# Reshaping a nanobody against a Methylotenera thermonuclease family protein

Our target was a thermonuclease family protein from Methylotenera sp., or possibly one domain of it: MKIHSNPILLVAFLSLLATSTAQAFTVEVRRVHDGDTIQVLSDTLPMPLANMAVRLRGIDTPELAGKCPAEKAKAKLATAYLKGLVKQGDVLTLNNPKWDKYGGRIDADVTWRDVDLAQAMIAAGYAVPYFGKGAKNDWCAP

Our starting binder was this nanobody: QVQLVESGGGLVQVGGSLRLSCVVSGSVSNILSMGWYRQAPGKRREMVADILPNGVTIYAGSVKGRFTISRDNAKKTSYLQMNNVKPEDTGVYYCRLVLSTPYWGQGTQVTVSS

Predicted complex (target, then binder):
């Protein structure tokens, strides 16, 4: 009679560890679109699906097509700051990515060189926290 | 802890020049940017210039072409060279350092007189 150690129990523990990595993946920067959106290239999807936009979760930034000259000016500065941090070919880590149904966009917690990009934009004064509830910031206010 | 000390403010005539300095003291690593903001009486604090670790500079439209931001990494110092100053450049100038959170100096007054 053979008595086997049960390797299934070891595989089950490894499966639990793998679930934490299934929510993160890496993409390559193509270009910064604006202060909260980066165009990226996925190395795991075929073209054209490999081309996607990543939105920095948890922030609101001024819009380039904003309602007033003040918002448009702030949006250009926010865009320039993010362009100054990340360059074409840089690798981003996307954590907890979620697809946007209509935009080909991924909402994610985005890390660049161990830096949380949403947090960096807030710390630099180009973004405010926003989690999708309530009114957005009035970027036209003085 | 991290401290920022601005210097170089003062009175300057319209069309003149002034150089601001900001020295970072304390143990710092992983600086994301150094920058300058200003606040005129009755107005919000506004961005003037930023400089990033790779040397990229960003200027507010109102100062572009007249002001130059630079830094000396060995001295942990940023500089704002203000040329061809205008009355609207009057205000308190704040140095800002970005790590994981922002750090601010106490500010230095710049007054442009005609």
């Amino acid at each position: 009679m053979k008595i086997h150690s049960n390797p299934i129990l070891l595989v089950a523990f490894l499966s639990l560890l793998a679930t934490s990595t299934a929510q993160a993946f890496t993409v390559e920067v193509r270009r910064v679109h604006d202060g909260d959106t980066i165009q990226v290239l996925s190395d795991t999807l075929p073209m054209p699906l490999a081309n996607m936009a990543v939105r920095l979760r948890g922030i609101d930034t001024p819009e380039l097509a904003g309602k007033c000259p003040a918002e448009k000016a702030k949006a250009k500065l926010a865009t320039a700051y993010l362009k100054g941090l990340v360059k074409q070919g840089d690798v981003l880590t996307l954590n907890n990515p979620k697809w946007d149904k209509y935009g080909g966009r991924i909402d994610a917690d985005v890390t660049w060189r161990d830096v949380d990009l949403a947090q960096a934009m807030i710390a630099a004064g180009y973004a405010v926290p926003y989690f999708g509830k309530g009114a957005k910031n009035d970027w036209c206010a003085p | 802890q991290v401290q920022l000390v601005e210097s170089g403010g003062g009175l300057v005539q319209v069309g003149g020049s002034l150089r601001l300095s900001c020295v970072v003291s304390g143990s710092v690593s992983n600086i994301l940017s150094m920058g300058w903001y200003r606040q005129a009486p009755g107005k919000r604090r506004e961005m003037v210039a930023d400089i990033l670790p790779n040397g990229v500079t960003i200027y507010a439209g109102s100062v572009k072409g007249r002001f130059t931001i630079s830094r000396d990494n060995a001295k942990k110092t940023s500089y704002l060279q203000m040329n061809n100053v205008k009355p609207e450049d009057t205000g308190v100038y704040y140095c800002r350092l970005v790590l994981s959170t922002p750090y601010w100096g106490q500010g230095t007054q710049v007054t442009v007189s005609s």

Every structure and binding outcome here came from computation, and none was measured. Residues are numbered sequentially along each chain, without an antibody scheme.

The site combined two helical stretches of the target, Leu77 to Leu85 and Ala120 to Ala124, with loop residues including Lys87, Trp112, Arg113, Val115 and Tyr126. The nanobody laid CDR2 across the first stretch and CDR3 against the second, while CDR1 reached target Tyr81 and Val115. In each round, a script made substitutions in the best design so far, the incumbent.

## Round 1: N54Y/I58L

With N54Y/I58L, predicted affinity rose, and this became the incumbent. Binder Asn54 had hydrogen-bonded to the target's Gly84 backbone. The larger tyrosine lay against target Lys87 and Trp112 and hydrogen-bonded to Asp90 and Arg113. Binder Leu58 kept isoleucine's partners, while Asp50 lost its bond to target Tyr126. Tyrosine seemed the likelier contributor, but neither substitution was tested alone.

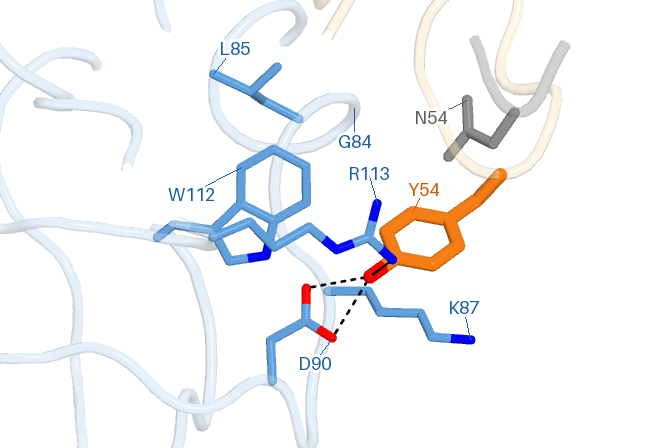
N54Y, with the old side chain gray, the new one orange, and target residues including Lys87, Asp90, Trp112 and Arg113 blue. Here and below, any dashes link polar atoms that lie close in one sampled model; a bond that most other predictions lack is treated as absent in the text.

## Round 2: L52D/P53L

L52D/P53L underperformed badly in silico and gave no reliable binding geometry. Binder Leu52 had covered target Tyr81, Gly84 and Leu85, with Pro53 against target Leu85 and Trp112. Burying a carboxylate on that nonpolar surface was plausibly costly, though the proline had changed too.

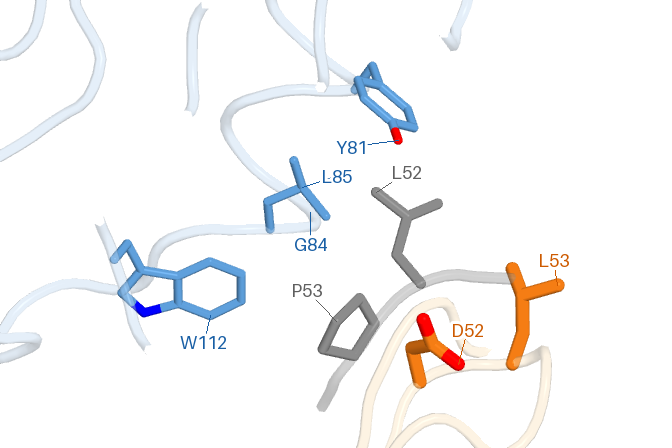
L52D/P53L beside target Tyr81, Gly84, Leu85 and Trp112.

## Round 3: P53R/P102M

Predicted affinity fell steeply with P53R/P102M, and the nanobody could not be placed with confidence. Binder Pro53 had met target Leu85 and Trp112, and Pro102 had met target Ala123. Long, flexible replacements may have crowded these spots or loosened the loops.

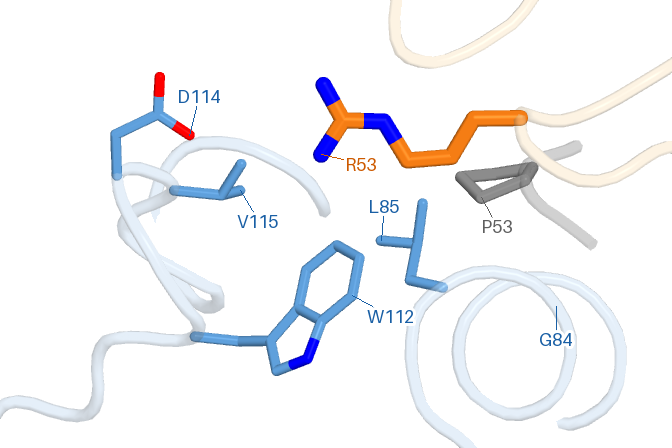
P53R near target Leu85, Trp112, Asp114 and Val115.

## Round 4: L52N/L58I

L52N/L58I was far inferior by the score, leaving no trustworthy complex. Binder Ile58 had fitted against target Ala80 and Tyr81 at the start, so suspicion fell on Asn52, another polar replacement for leucine on the target's helix.

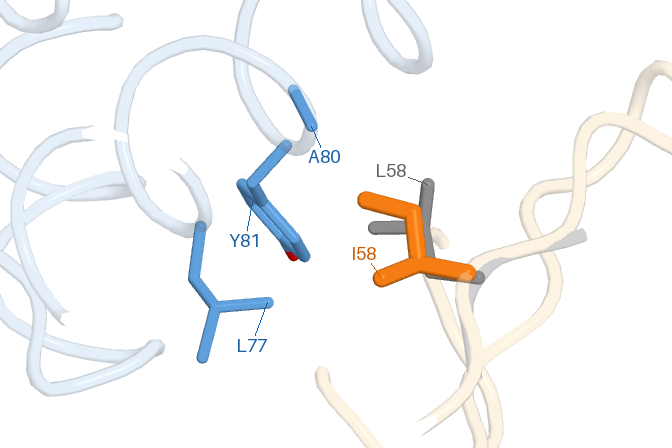
L58I near target Leu77, Ala80 and Tyr81, with the variant laid onto the earlier design's pose.

## Round 5: S33G/R96L

The modelled interaction got weaker with S33G/R96L. Binder Ser33 had hydrogen-bonded to target Tyr81, and Arg96 to the target's Ala124 backbone. The nanobody now sat differently, with Gly33 lacking a steady partner and Leu96 against target Pro46. Losing both polar anchors may have released the original orientation.

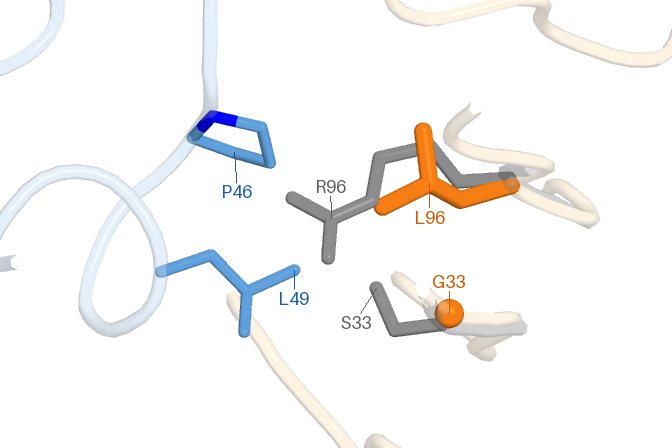
S33G/R96L with target Pro46 and Leu49, the old binder laid onto the new pose.

## Round 6: L32F

L32F alone left predicted affinity much lower, with no dependable placement. Binder Leu32 had nestled against target Val115 and Ala120. Phenylalanine is also hydrophobic, so the likely problem was the size and shape of its rigid ring.

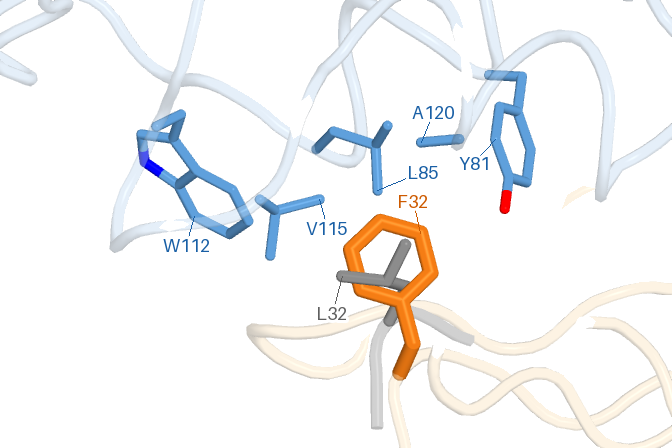
L32F among target Tyr81, Leu85, Trp112, Val115 and Ala120.

## Round 7: P53L/P102F

P53L/P102F underperformed by a wide margin in silico, and its binding mode was uncertain. Again, the binder's compact prolines, which had faced target Leu85, Trp112 and Ala123, gave way to larger residues. Crowding was possible at either position.

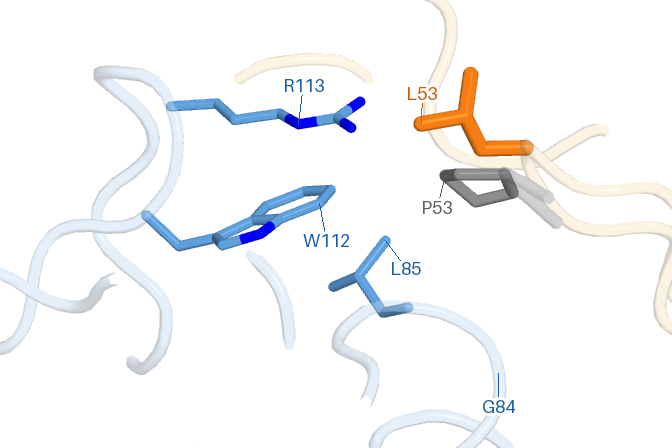
P53L beside target Gly84, Leu85, Trp112 and Arg113.

## Round 8: Y54N/P102L

With Y54N/P102L, the modelled interaction got much weaker, and no convincing complex emerged. The binder gave up the tyrosine that had reached the target's loops and put a larger residue opposite target Ala123. Asn54 had supported an interface at the start, which hinted that Leu102 contributed to the loss.

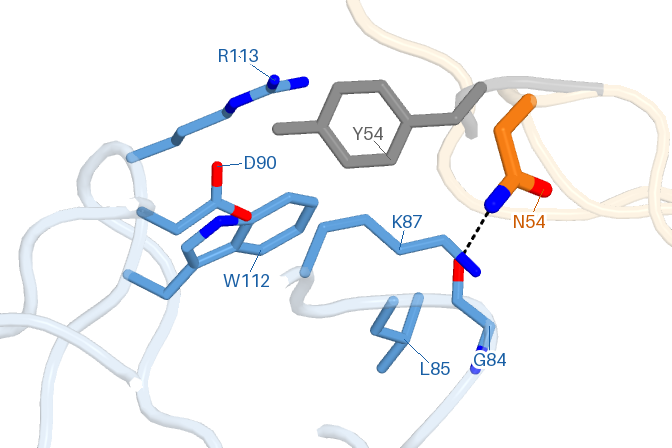
Y54N near target Gly84, Lys87, Asp90, Trp112 and Arg113.

## Round 9: S33P/Y54L

S33P/Y54L sent predicted affinity sharply lower and left the pose unresolved. Neither new side chain could supply the hydrogen bonds that binder Ser33 had made to target Tyr81, or binder Tyr54 to target Asp90 and Arg113. Either loss could have mattered.

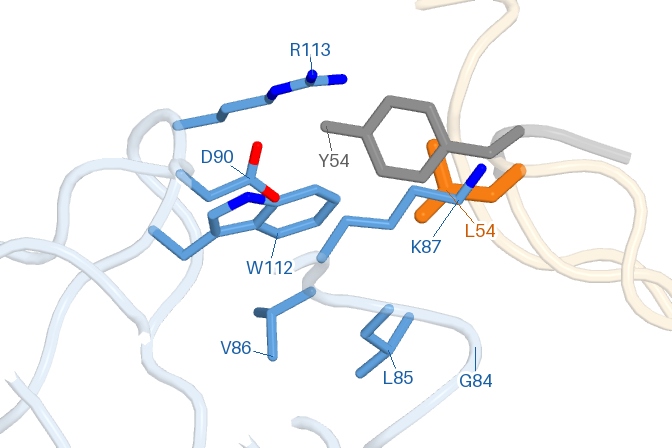
Y54L near target Lys87, Asp90, Trp112 and Arg113.

## Round 10: Y54F/V98I

Y54F/V98I proved greatly inferior by the score. Without the hydroxyl, binder Phe54 lost tyrosine's hydrogen bonds and packing and only grazed target Leu85 and Arg113. Binder Pro53 also left target Trp112. Binder Ile98 actually sat more firmly on target Ala123 and Ala124 than valine had, so the missing hydroxyl was the likelier, though unproven, cause.

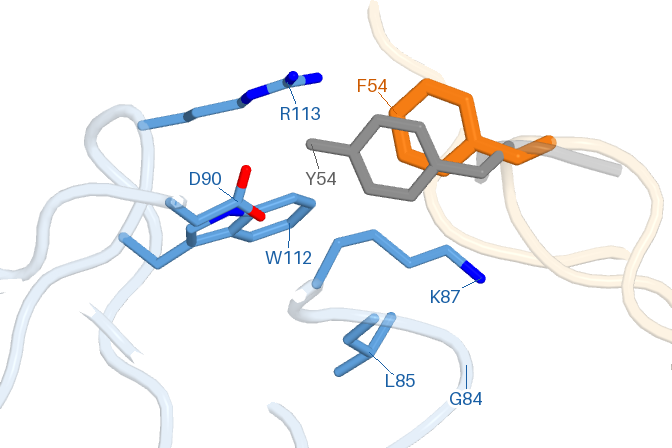
Y54F among target Leu85, Lys87, Asp90, Trp112 and Arg113.

## Round 11: R96K

R96K made the modelled interaction much stronger and replaced the round 1 incumbent. Binder Arg96 had hydrogen-bonded to the backbone of target Ala124. Lysine bonded to the backbones of both Ala123 and Ala124 and also rested against Ala124. Its compact ammonium group probably suited the carbonyls at this helix end better than arginine's broad guanidinium.

Elsewhere, binder Asp50 regained target Tyr126 and Val98 regained target Ala124, while binder Pro53 and Tyr54 shed some packing.

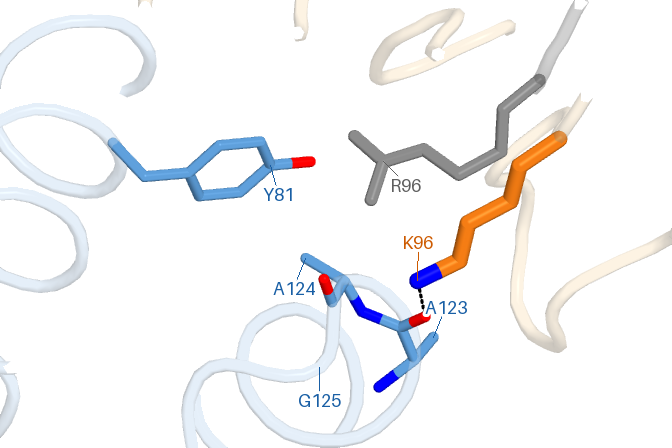
R96K beside target Tyr81, Ala123, Ala124 and Gly125.

## Round 12: D50L

Predicted affinity fell a long way with D50L, and no credible pose remained. Leucine could not replace the hydrogen bond from binder Asp50 to target Tyr126. The previous incumbent had held a pose without that bond, so a poor fit for leucine itself may also have mattered.

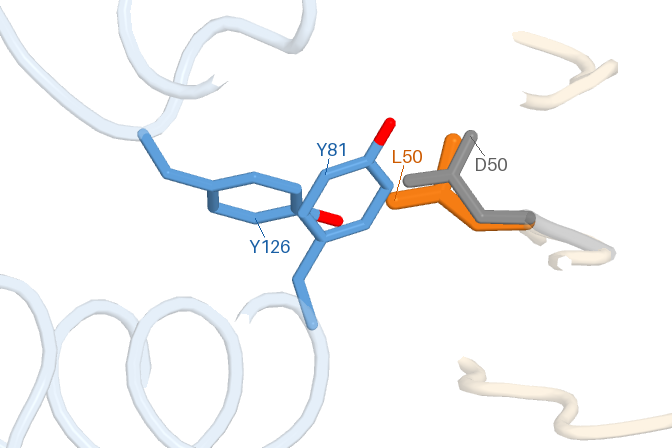
D50L near target Tyr81 and Tyr126, with the variant laid onto the earlier design's pose.

## Round 13: P53L/P102A

P53L/P102A outperformed the incumbent in silico and was carried forward. Binder Pro53 had by now no steady partner, whereas leucine brushed target Trp112 and Arg113. Binder Ala102 kept the contact with target Ala123, Tyr54 recovered target Lys87, and Leu52 lost target Leu85.

Recall that P53L had appeared in two heavy losses. Its companions then, Asp52 and Phe102, now looked more suspect, although those designs had also lacked Lys96.

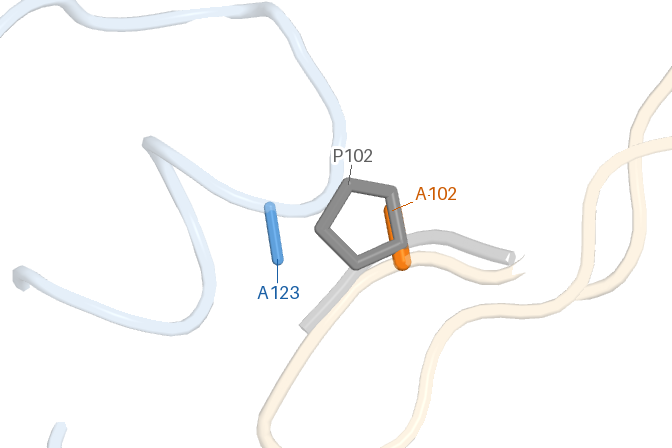
P102A beside target Ala123.

## Round 14: L52I/V56T

Predicted affinity was higher with L52I/V56T, and both substitutions stayed. Binder Ile52 held target Tyr81 and Gly84 and recovered Leu85, which binder Leu32 now reached as well. Thr56, like valine, merely skimmed target Gly84. The contacts suggested a better fit for isoleucine's branching, without isolating its effect.

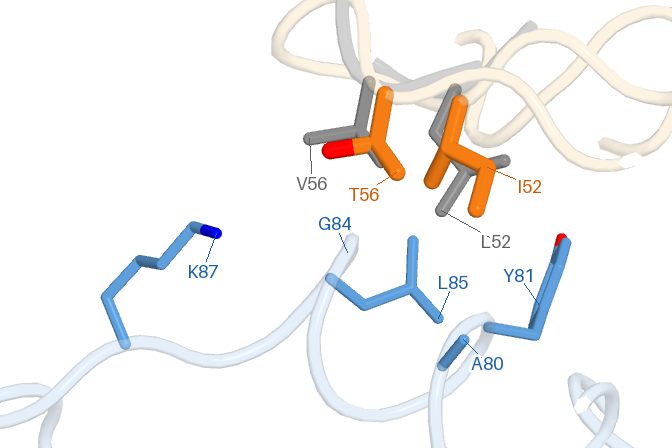
L52I/V56T along target Ala80, Tyr81, Gly84, Leu85 and Lys87.

## Round 15: I52W

I52W was far inferior by the score. Tryptophan lay on target Ala80 and Tyr81, giving up Gly84 and Leu85. Binder Leu53 and Leu58 found new partners, but Tyr37 and Asp50 lost their hydrogen bonds to the target's Ala124 backbone and Tyr126, respectively. The bulky indole apparently shifted the surrounding interface.

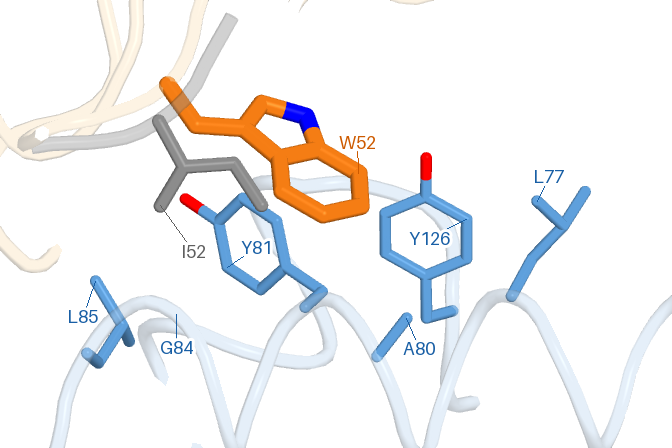
I52W with target Ala80, Tyr81, Gly84, Leu85 and Tyr126.

## Round 16: T56V/K96R

T56V/K96R lowered predicted affinity. Binder position 56 still only grazed target Gly84, while Arg96 kept target Ala124 but lost lysine's hydrogen bond to the Ala123 backbone. That agreed with round 11, where lysine's advantage had been isolated.

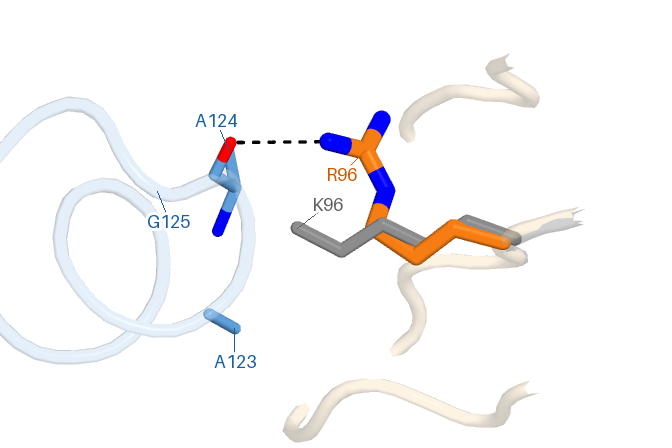
K96R beside target Ala123, Ala124 and Gly125.

## Round 17: K96L/A102V

The modelled interaction got weaker with K96L/A102V, and the incumbent stood. Binder Leu96, with no side-chain donor, made only glancing contact with target Ala123 and Ala124, while Val102 kept alanine's contact with target Ala123. The lost hydrogen bonds offered the simplest explanation, though valine could have contributed.

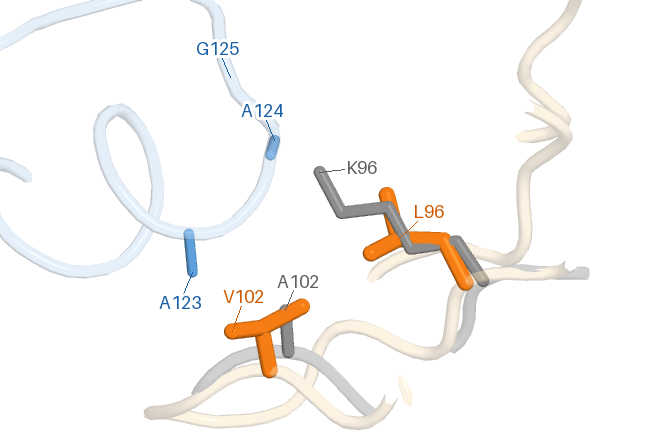
K96L/A102V beside target Ala123, Ala124 and Gly125.

## The resulting design: L52I/P53L/N54Y/V56T/I58L/R96K/P102A

The best design came from round 14, with a confidently modelled interface and far higher predicted affinity than the start. Its sequence was: QVQLVESGGGLVQVGGSLRLSCVVSGSVSNILSMGWYRQAPGKRREMVADIILYGTTLYAGSVKGRFTISRDNAKKTSYLQMNNVKPEDTGVYYCKLVLSTAYWGQGTQVTVSS

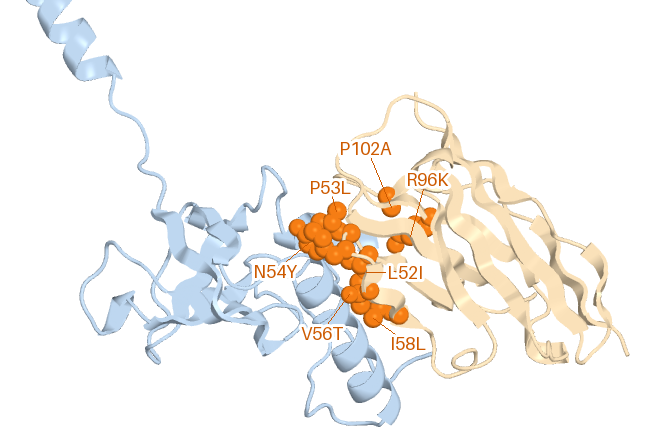
The whole final complex, with the target pale blue, the binder pale orange, and side chains that differ from the start as orange spheres.

So what did this target want? Most clearly, the predictions favored lysine at binder position 96, donating hydrogen bonds to the target backbone at Ala123 and Ala124. They also favored keeping the binder's other polar anchors: Asp50 for target Tyr126 and, on evidence from paired substitutions, Ser33 for target Tyr81 and Tyr54 for target Arg113. Framework Tyr37 also bonded to the target's Ala124 backbone but was never varied.

Around the target's Tyr81, Leu85, Trp112 and Val115, the predictions favored medium aliphatic side chains, namely binder Leu32, Ile52, Leu53 and Leu58. Opposite target Ala123, the best design used compact Val98 and Ala102.

They disfavored large aromatics at binder positions 32 and 52 and leucine at 50, each tested alone. Less directly, they argued against polar residues at 52, bulky residues at 102, and removing the hydrogen-bonding groups at 33, 54 or 96.